# Substitutions in a nanobody designed against the thioesterase PaaI

The target, acyl-coenzyme A thioesterase PaaI: MMQHDGFSKWLGIEIIEIKEGYSKIKMKIRAEMVNGFGIIHGGIAFSLADSAFAFACNNRNVLSVALDTSINFIKPIHIGDELTAEAKELHNGKSTGLYHISISNQNNHEVAVFKGLCYRTDKKLIEK

The starting nanobody (VHH): QVKLEESGGGLVQAGGSLRLSCAASERSSRLIYTAWFRQAPGAEREFVAVIIWINGNAYYADSVKGRFTISRDNAKVTVYLQMNNLKREDTAVYFCAVLDGFYPSSDESKYDYWGQGTQVTVSS

Co-folded model of the target and the binder:
Amino acid sequence: MMQHDGFSKWLGIEIIEIKEGYSKIKMKIRAEMVNGFGIIHGGIAFSLADSAFAFACNNRNVLSVALDTSINFIKPIHIGDELTAEAKELHNGKSTGLYHISISNQNNHEVAVFKGLCYRTDKKLIEK
Amino acid sequence: QVKLEESGGGLVQAGGSLRLSCAASERSSRLIYTAWFRQAPGAEREFVAVIIWINGNAYYADSVKGRFTISRDNAKVTVYLQMNNLKREDTAVYFCAVLDGFYPSSDESKYDYWGQGTQVTVSS
């Protein structure tokens, strides 16, 4: 649960869309997100994709947690870029779910891809 | 930091209706889930309903399903609870709360920001 996660708030994520097995979110790349050479910290893109993954896998009223994640960095990310992460459910199983997250920049160029495998617990998010 | 103000409570006859409002002090990118909870005298606070701001989807406690409707107005940054066919057991202080996270919850301990509450009293 990210309720008290200062890093997630610091990212400045804006939600565009959430629906069953899907999410679309965005954020802007700020100067403090890069190292001294102007190169974005890879954890920033990972965190954006992981957030989209969390939204997408937890909209079926079953608490789902990450089992495995991986990210591939495709293109450079620069200060001022507006990144959009789009999470799509590839497979919905009883105990697991598989998700693909694409991160694109303001020019619709794909800058990273992320794969997330979640485990679906027995716990409902809304209990009777 | 989000400040929440409830209004619309009062005394109503059984079978009647009330609409509660929860106004947020300002629009925030993390104003994602807003819920209503209620607490009767001597009881624990219990979940009533939660709405997802971006799509308007809602979840309800079984005790209020079919009688209560949660909704939102993006322009006024306000969430509503329309309460119909009120029963004596609906008498409680109603609180709105905001959860800044990735999914909604019926667990009150997950909510970070709370209003001060508004009293609803249903008379026989």
């Amino acid at each position: 649960m990210m309720q008290h996660d200062g890093f997630s708030k610091w990212l400045g994520i804006e939600i565009i869309e959430i629906k069953e097995g899907y999410s679309k979110i965005k954020m802007k790349i700020r100067a403090e997100m890069v190292n001294g050479f102007g190169i974005i910290h890879g954890g920033i893109a990972f965190s954006l994709a992981d957030s989209a993954f969390a939204f997408a896998c937890n909209n079926r009223n079953v608490l789902s947690v990450a089992l495995d994640t991986s990210i591939n960095f495709i293109k450079p990310i620069h200060i001022g870029d507006e990144l959009t992460a789009e999470a799509k459910e590839l497979h919905n199983g009883k105990s697991t779910g598989l998700y693909h997250i694409s991160i694109s920049n303001q020019n619709n160029h794909e800058v990273a891809v992320f794969k997330g495998l979640c485990y679906r617990t027995d716990k409902k998010l809304i209990e009777k | 930091q989000v400040k929440l103000e409830e209004s619309g409570g009062g005394l109503v006859q059984a079978g009647g209706s009330l609409r509660l409002s929860c106004a947020a002090s300002e629009r925030s990118s993390r104003l994602i889930y807003t819920a209503w909870f209620r607490q009767a005298p001597g009881a624990e606070r219990e979940f009533v309903a939660v709405i997802i701001w971006i799509n308007g989807n809602a979840y309800y406690a079984d005790s209020v399903k079919g009688r209560f409707t949660i909704s939102r107005d993006n322009a006024k940054v306000t969430v509503y609870l329309q309460m119909n066919n009120l029963k004596r057991e609906d008498t409680a202080v109603y609180f709105c709360a905001v959860l800044d996270g990735f999914y909604p919850s019926s667990d009150e301990s997950k909510y970070d920001y709370w209003g001060q509450g508004t009293q609803v009293t249903v008379s026989s």

The site spans a strand (Ile15 to Ile18), helical residues (Ser8, Lys9, Ser51, Ala54, Phe55) and loops, including both ends of the target chain. The nanobody approaches mainly with CDR2 and CDR3. Numbering is sequential along each chain, rather than by an antibody scheme.

All structures and binding outcomes here are computed predictions, with no assay behind them. Each candidate is built on and compared with the template, meaning the best design so far.

## Phe102→Tyr

This substitution is predicted to improve binding. In CDR3, Phe102 rests against the target's Met2, Ser51, Ala54 and Phe55. Tyrosine keeps the helix contacts and adds a hydrogen bond to Ser51, probably because its hydroxyl suits the polar spot in an otherwise greasy patch. This candidate becomes the template.

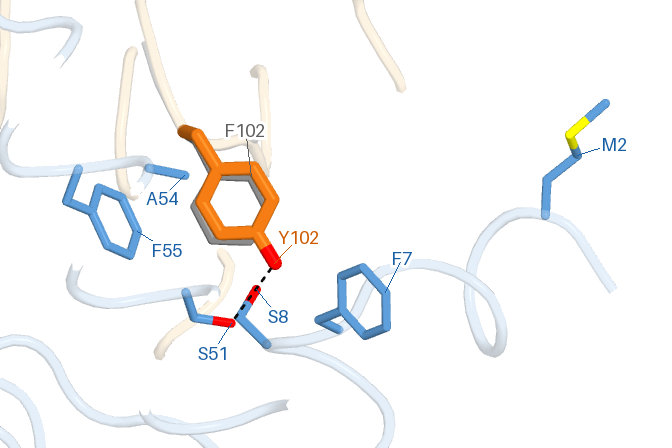
Phe102→Tyr with the old side chain in gray, the new one in orange, and target residues including Ser51, Ala54 and Phe55 in blue. The close-ups each come from a single predicted structure, whose polar contacts are dashed; only those that persist from model to model count as bonds in the text.

## Tyr102→Asn

Asparagine is predicted to impair binding. It still touches the target's Ala54 and Phe55, and its backbone hydrogen-bonds to Gln3, but Ser51 is lost. A short amide apparently cannot match the ring's reach and surface. Tyr102 stays.

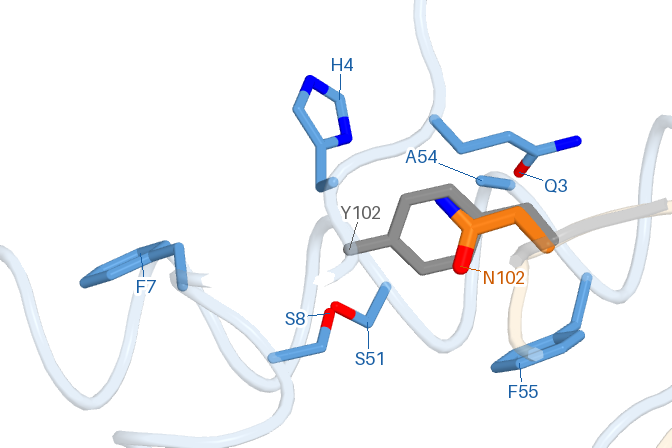
Tyr102→Asn beside the target's Gln3, Ser51, Ala54 and Phe55.

## Ser109→Asn

Predicted binding is essentially unchanged. Neither side chain at this CDR3 position makes a lasting target contact, so the template keeps serine.

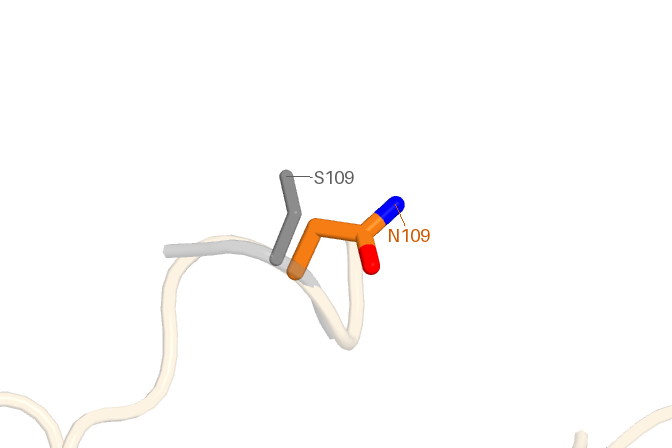
Ser109→Asn, with no target residue near enough to draw.

## Ser106→Tyr + Tyr113→Glu

Together these are predicted to impair binding severely, and the model cannot place the nanobody with confidence. In the template, Ser106 lies against the target's Ile126 and hydrogen-bonds to the backbone of Leu125 and Glu127. Tyr113, also in CDR3, has no steady target contact. A bulky ring at 106 might disrupt that close pairing, or Glu113 might unsettle the loop. Both are dropped.

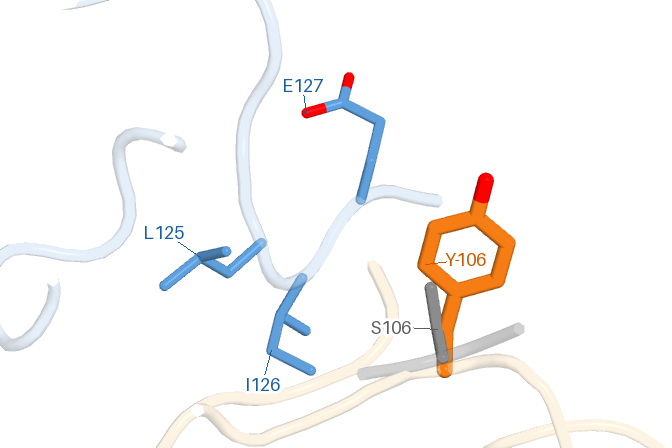
Ser106→Tyr next to the target's Leu125, Ile126 and Glu127.

## Gly101→Pro

Proline is predicted to impair binding sharply, again leaving no reliable pose. Gly101 only grazes the target's Phe55, but it directly precedes Tyr102. Glycine permits backbone angles that proline forbids, and CDR3 may need them. Glycine stays.

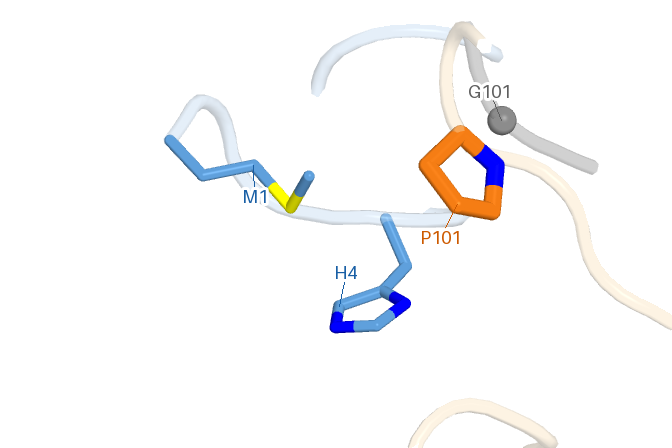
Gly101→Pro near the target's Met1 and His4.

## Arg30→Ser + Asp100→Phe

The pair is predicted to improve binding. In CDR1, Arg30 has no steady contact, while serine brushes the target's Lys9. In CDR3, Asp100 scarcely reaches Lys9, whereas phenylalanine packs against it and Met2. The nanobody's Tyr102 also picks up Met1.

A ring can lie along lysine's hydrocarbon stem, and removing arginine may ease repulsion near its charge, but the contributions cannot be separated. Both enter the template.

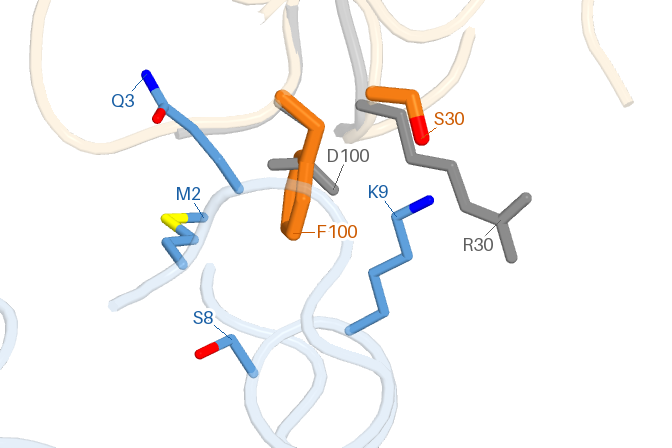
Asp100→Phe + Arg30→Ser with the target's Met2, Ser8 and Lys9.

## Ser106→Arg + Asp112→Tyr

This candidate is predicted to impair binding greatly. Arg106 still touches the target's Ile126, but the hydrogen bonds to Leu125 and Glu127 disappear. Further along CDR3, Tyr112 loses aspartate's hydrogen bond to the target's His4, and the nanobody's Leu99 leaves Gln3. Lost hydrogen bonds are a plausible cause, though either substitution could be responsible. Neither is kept.

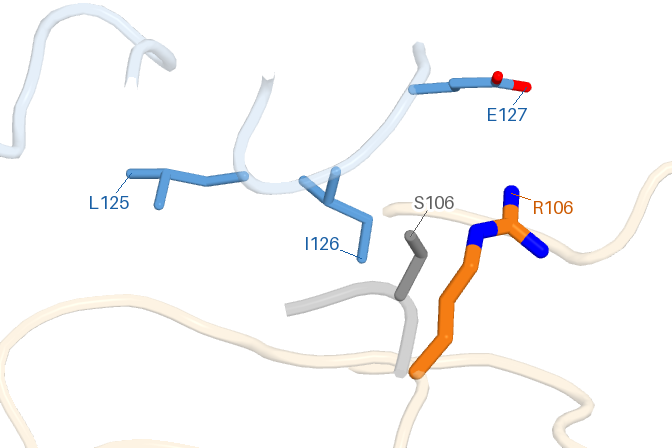
Ser106→Arg alongside the target's Leu125, Ile126 and Glu127.

## Tyr102→Asn with Ser30 and Phe100 present

On this template, asparagine is predicted to impair binding heavily. Tyr102 now hydrogen-bonds to the target's Ser8 as well as Ser51. Asn102 retains contact with Met2, Ala54 and Phe55 but loses those bonds and Met1. The penalty may exceed the earlier one because tyrosine is doing more here. It stays.

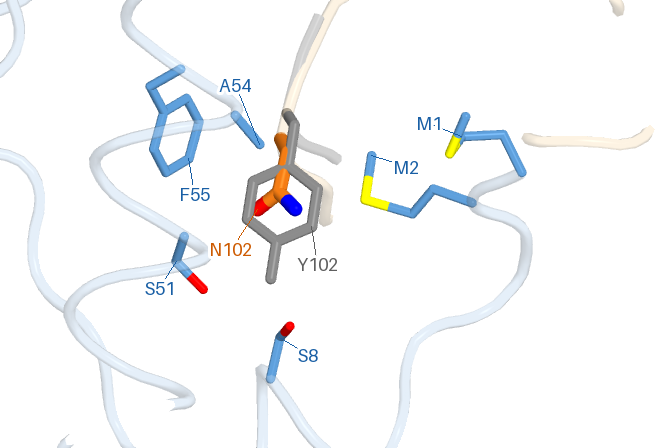
Tyr102→Asn among the target's Met1, Ser8, Ser51, Ala54 and Phe55.

## Ile52→Met + Pro104→Met

These methionines are predicted to improve binding. Ile52 in CDR2 has no steady contact, but Met52 reaches the target's Ile18. Pro104 in CDR3 only skims Leu125 and Ile126, while Met104 settles against them and Asn61. Long, flexible, nonpolar side chains probably fill gaps beside these hydrophobic residues. Neither is tested alone, and both are carried forward.

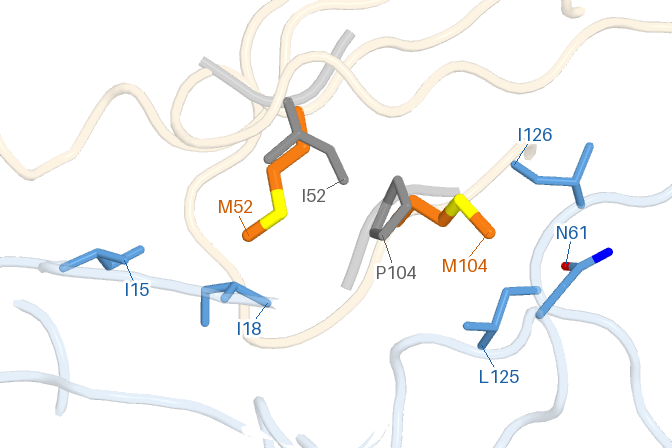
Pro104→Met + Ile52→Met with the target's Ile18, Asn61, Leu125 and Ile126.

## Asp112→Pro

Here the substitution is predicted to impair binding badly. Asp112 now just brushes the target's Gln3 and His4. Proline packs against His4, but over in CDR2, Ile54 loses the target's Ile18 and Tyr59 loses Asn61. Such distant losses suggest that proline reshapes CDR3 and disturbs how the nanobody sits. Aspartate is retained.

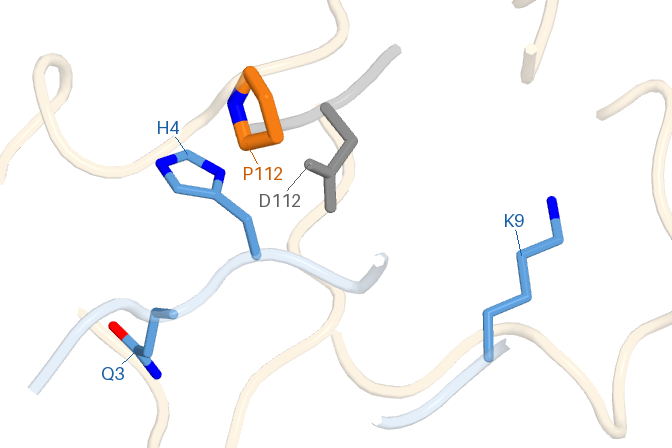
Asp112→Pro near the target's Gln3, His4 and Lys9.

## Ile32→Phe + Tyr103→Val

The combination is predicted to impair binding by a wide margin. In CDR1, Phe32 meets the same target residues as isoleucine, Ile15 and Phe55. In CDR3, Val103 keeps Asn58 and Leu125 but gives up tyrosine's contacts with Met1 and Leu63. The nanobody's Phe100 also loses Ser8. Valine looks too short, although crowding by Phe32 could contribute. The template stands.

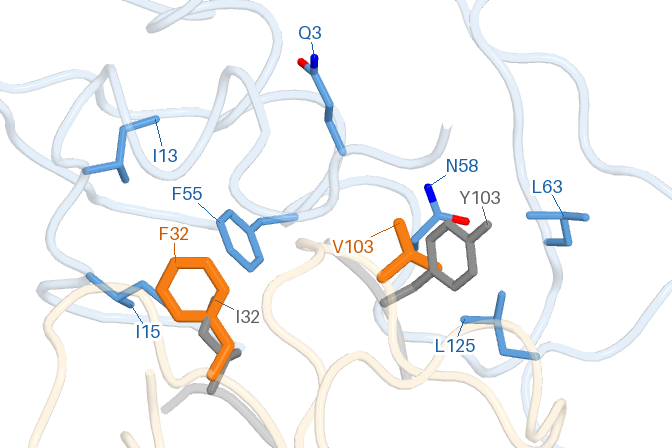
Tyr103→Val + Ile32→Phe with the target's Ile15, Phe55, Asn58, Leu63 and Leu125.

## Leu99→Asp + Tyr102→Phe

These CDR3 substitutions are predicted to impair binding strongly. Neither residue at 99 holds a target contact. Phe102 keeps the ring's packing but cannot hydrogen-bond to the target's Ser8 or Ser51. The pose shifts: the nanobody's Asp107 gains a salt bridge to Lys123, while its Ile54, Tyr59 and Phe100 lose Ile18, Asn61 and Ser8, respectively.

The missing hydroxyl probably matters, given the Phe102→Tyr result, but a new charge at 99 may also disturb the loop. Both are discarded.

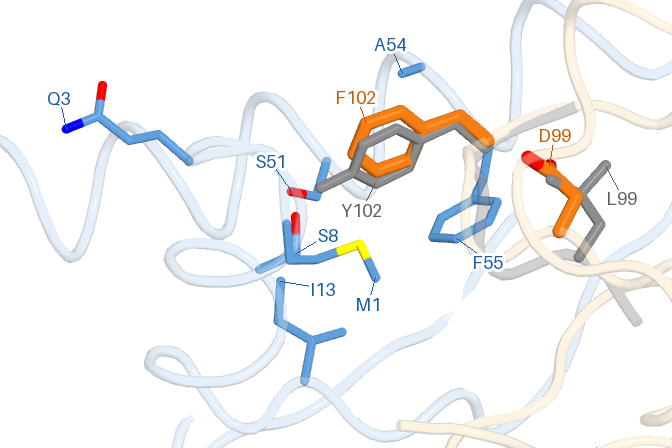
Tyr102→Phe + Leu99→Asp with the target's Ser8, Ser51, Ala54 and Phe55.

## Met52→Leu + Tyr103→Phe

Predicted binding holds about level. Leu52 preserves the contact with the target's Ile18, and Phe103 keeps Asn58, Leu63 and Leu125, though not Met1. This suggests that the ring at 103 matters more than its hydroxyl. With no gain, the template remains.

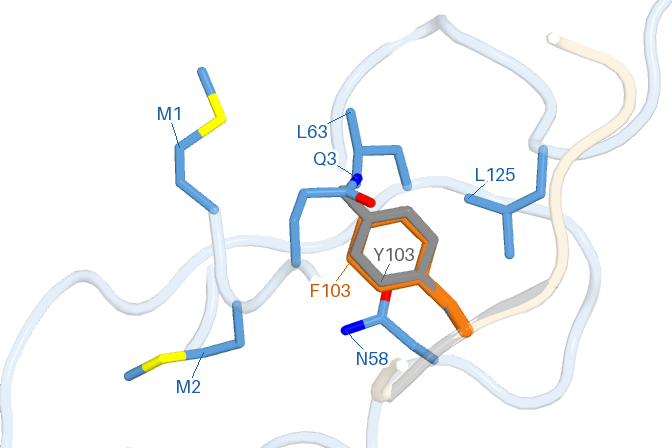
Tyr103→Phe beside the target's Met1, Asn58, Leu63 and Leu125.

## Gly101→Asp + Tyr103→Phe

This pairing is predicted to impair binding. Phe103 keeps tyrosine's partners, and Asp101 adds only glancing contacts with the target's Met1, Met2 and Gln3. The nanobody's Met52 gains Phe55, but Tyr102 loses its hydrogen bond to Ser8 and Ser106 its backbone bond to Leu125. Since Phe103 is tolerated alongside Leu52, aspartate is the likelier cause, perhaps by straining the loop. Neither is adopted.

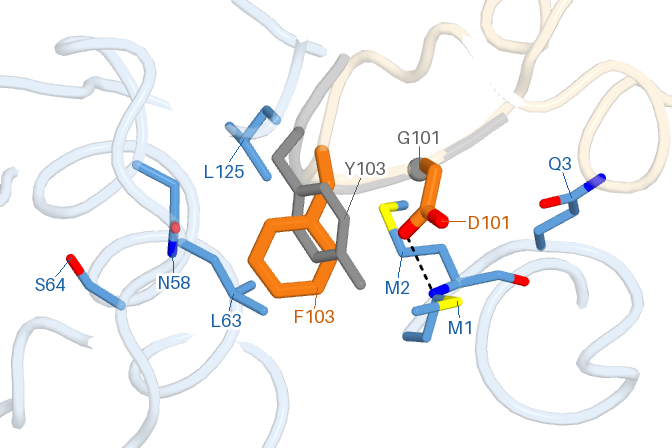
Tyr103→Phe + Gly101→Asp with the target's Met1, Gln3, Asn58, Leu63 and Leu125.

## Ser109→Thr

Threonine makes no clear difference to predicted binding. It grazes the target's His4, where serine has no steady contact, and that seems too little to matter. Serine stays.

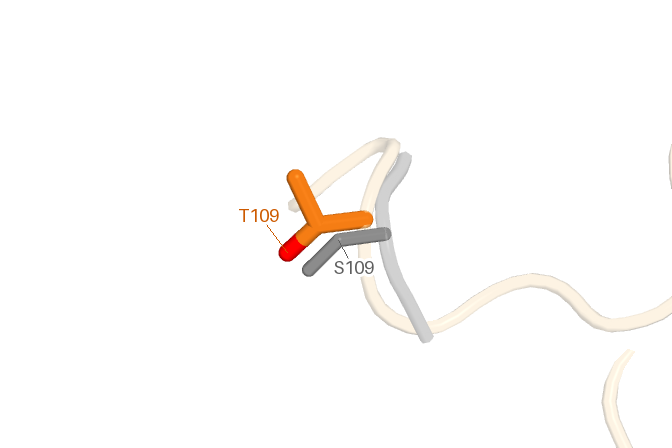
Ser109→Thr, with no target residue within drawing range.

## The resulting design

The best design carries Arg30→Ser + Ile52→Met + Asp100→Phe + Phe102→Tyr + Pro104→Met. It is predicted to bind far better than the start, with a confidently modelled interface.

Its sequence: QVKLEESGGGLVQAGGSLRLSCAASERSSSLIYTAWFRQAPGAEREFVAVIMWINGNAYYADSVKGRFTISRDNAKVTVYLQMNNLKREDTAVYFCAVLFGYYMSSDESKYDYWGQGTQVTVSS

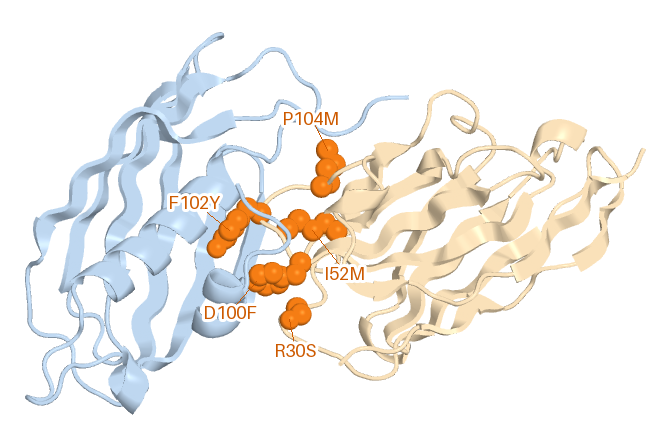
The final complex, with the target in pale blue, the nanobody in pale orange, and side chains that differ from the start as orange spheres.

## What this target wants from a binder

The predictions favor an aromatic CDR3 core. Tyr102 has the clearest support, with its ring on the target's Ala54 and Phe55 and hydrogen bonds to Ser8 and Ser51. Position 103 appears to take tyrosine or phenylalanine against Leu63 and Leu125. Phe100 against Lys9 and Met104 against Leu125 and Ile126 are also favored, though each arrives with another substitution.

Along the target's strand, the modelled interface uses the nanobody's aliphatic Ile32, Ile54 and methionine or leucine at 52, plus a hydrogen bond from Asn55 to the Ile18 backbone. At the target's C-terminal loop, it uses a small Ser106 for backbone pairing, flanked by Phe47, Tyr59 and Asp62.

The predictions disfavor asparagine at 102, proline at 101 or 112, and probably aspartate at 101. Bulky residues at 106 and valine at 103 are suspect, on evidence from paired substitutions only. Small polar swaps at 109 make little predicted difference.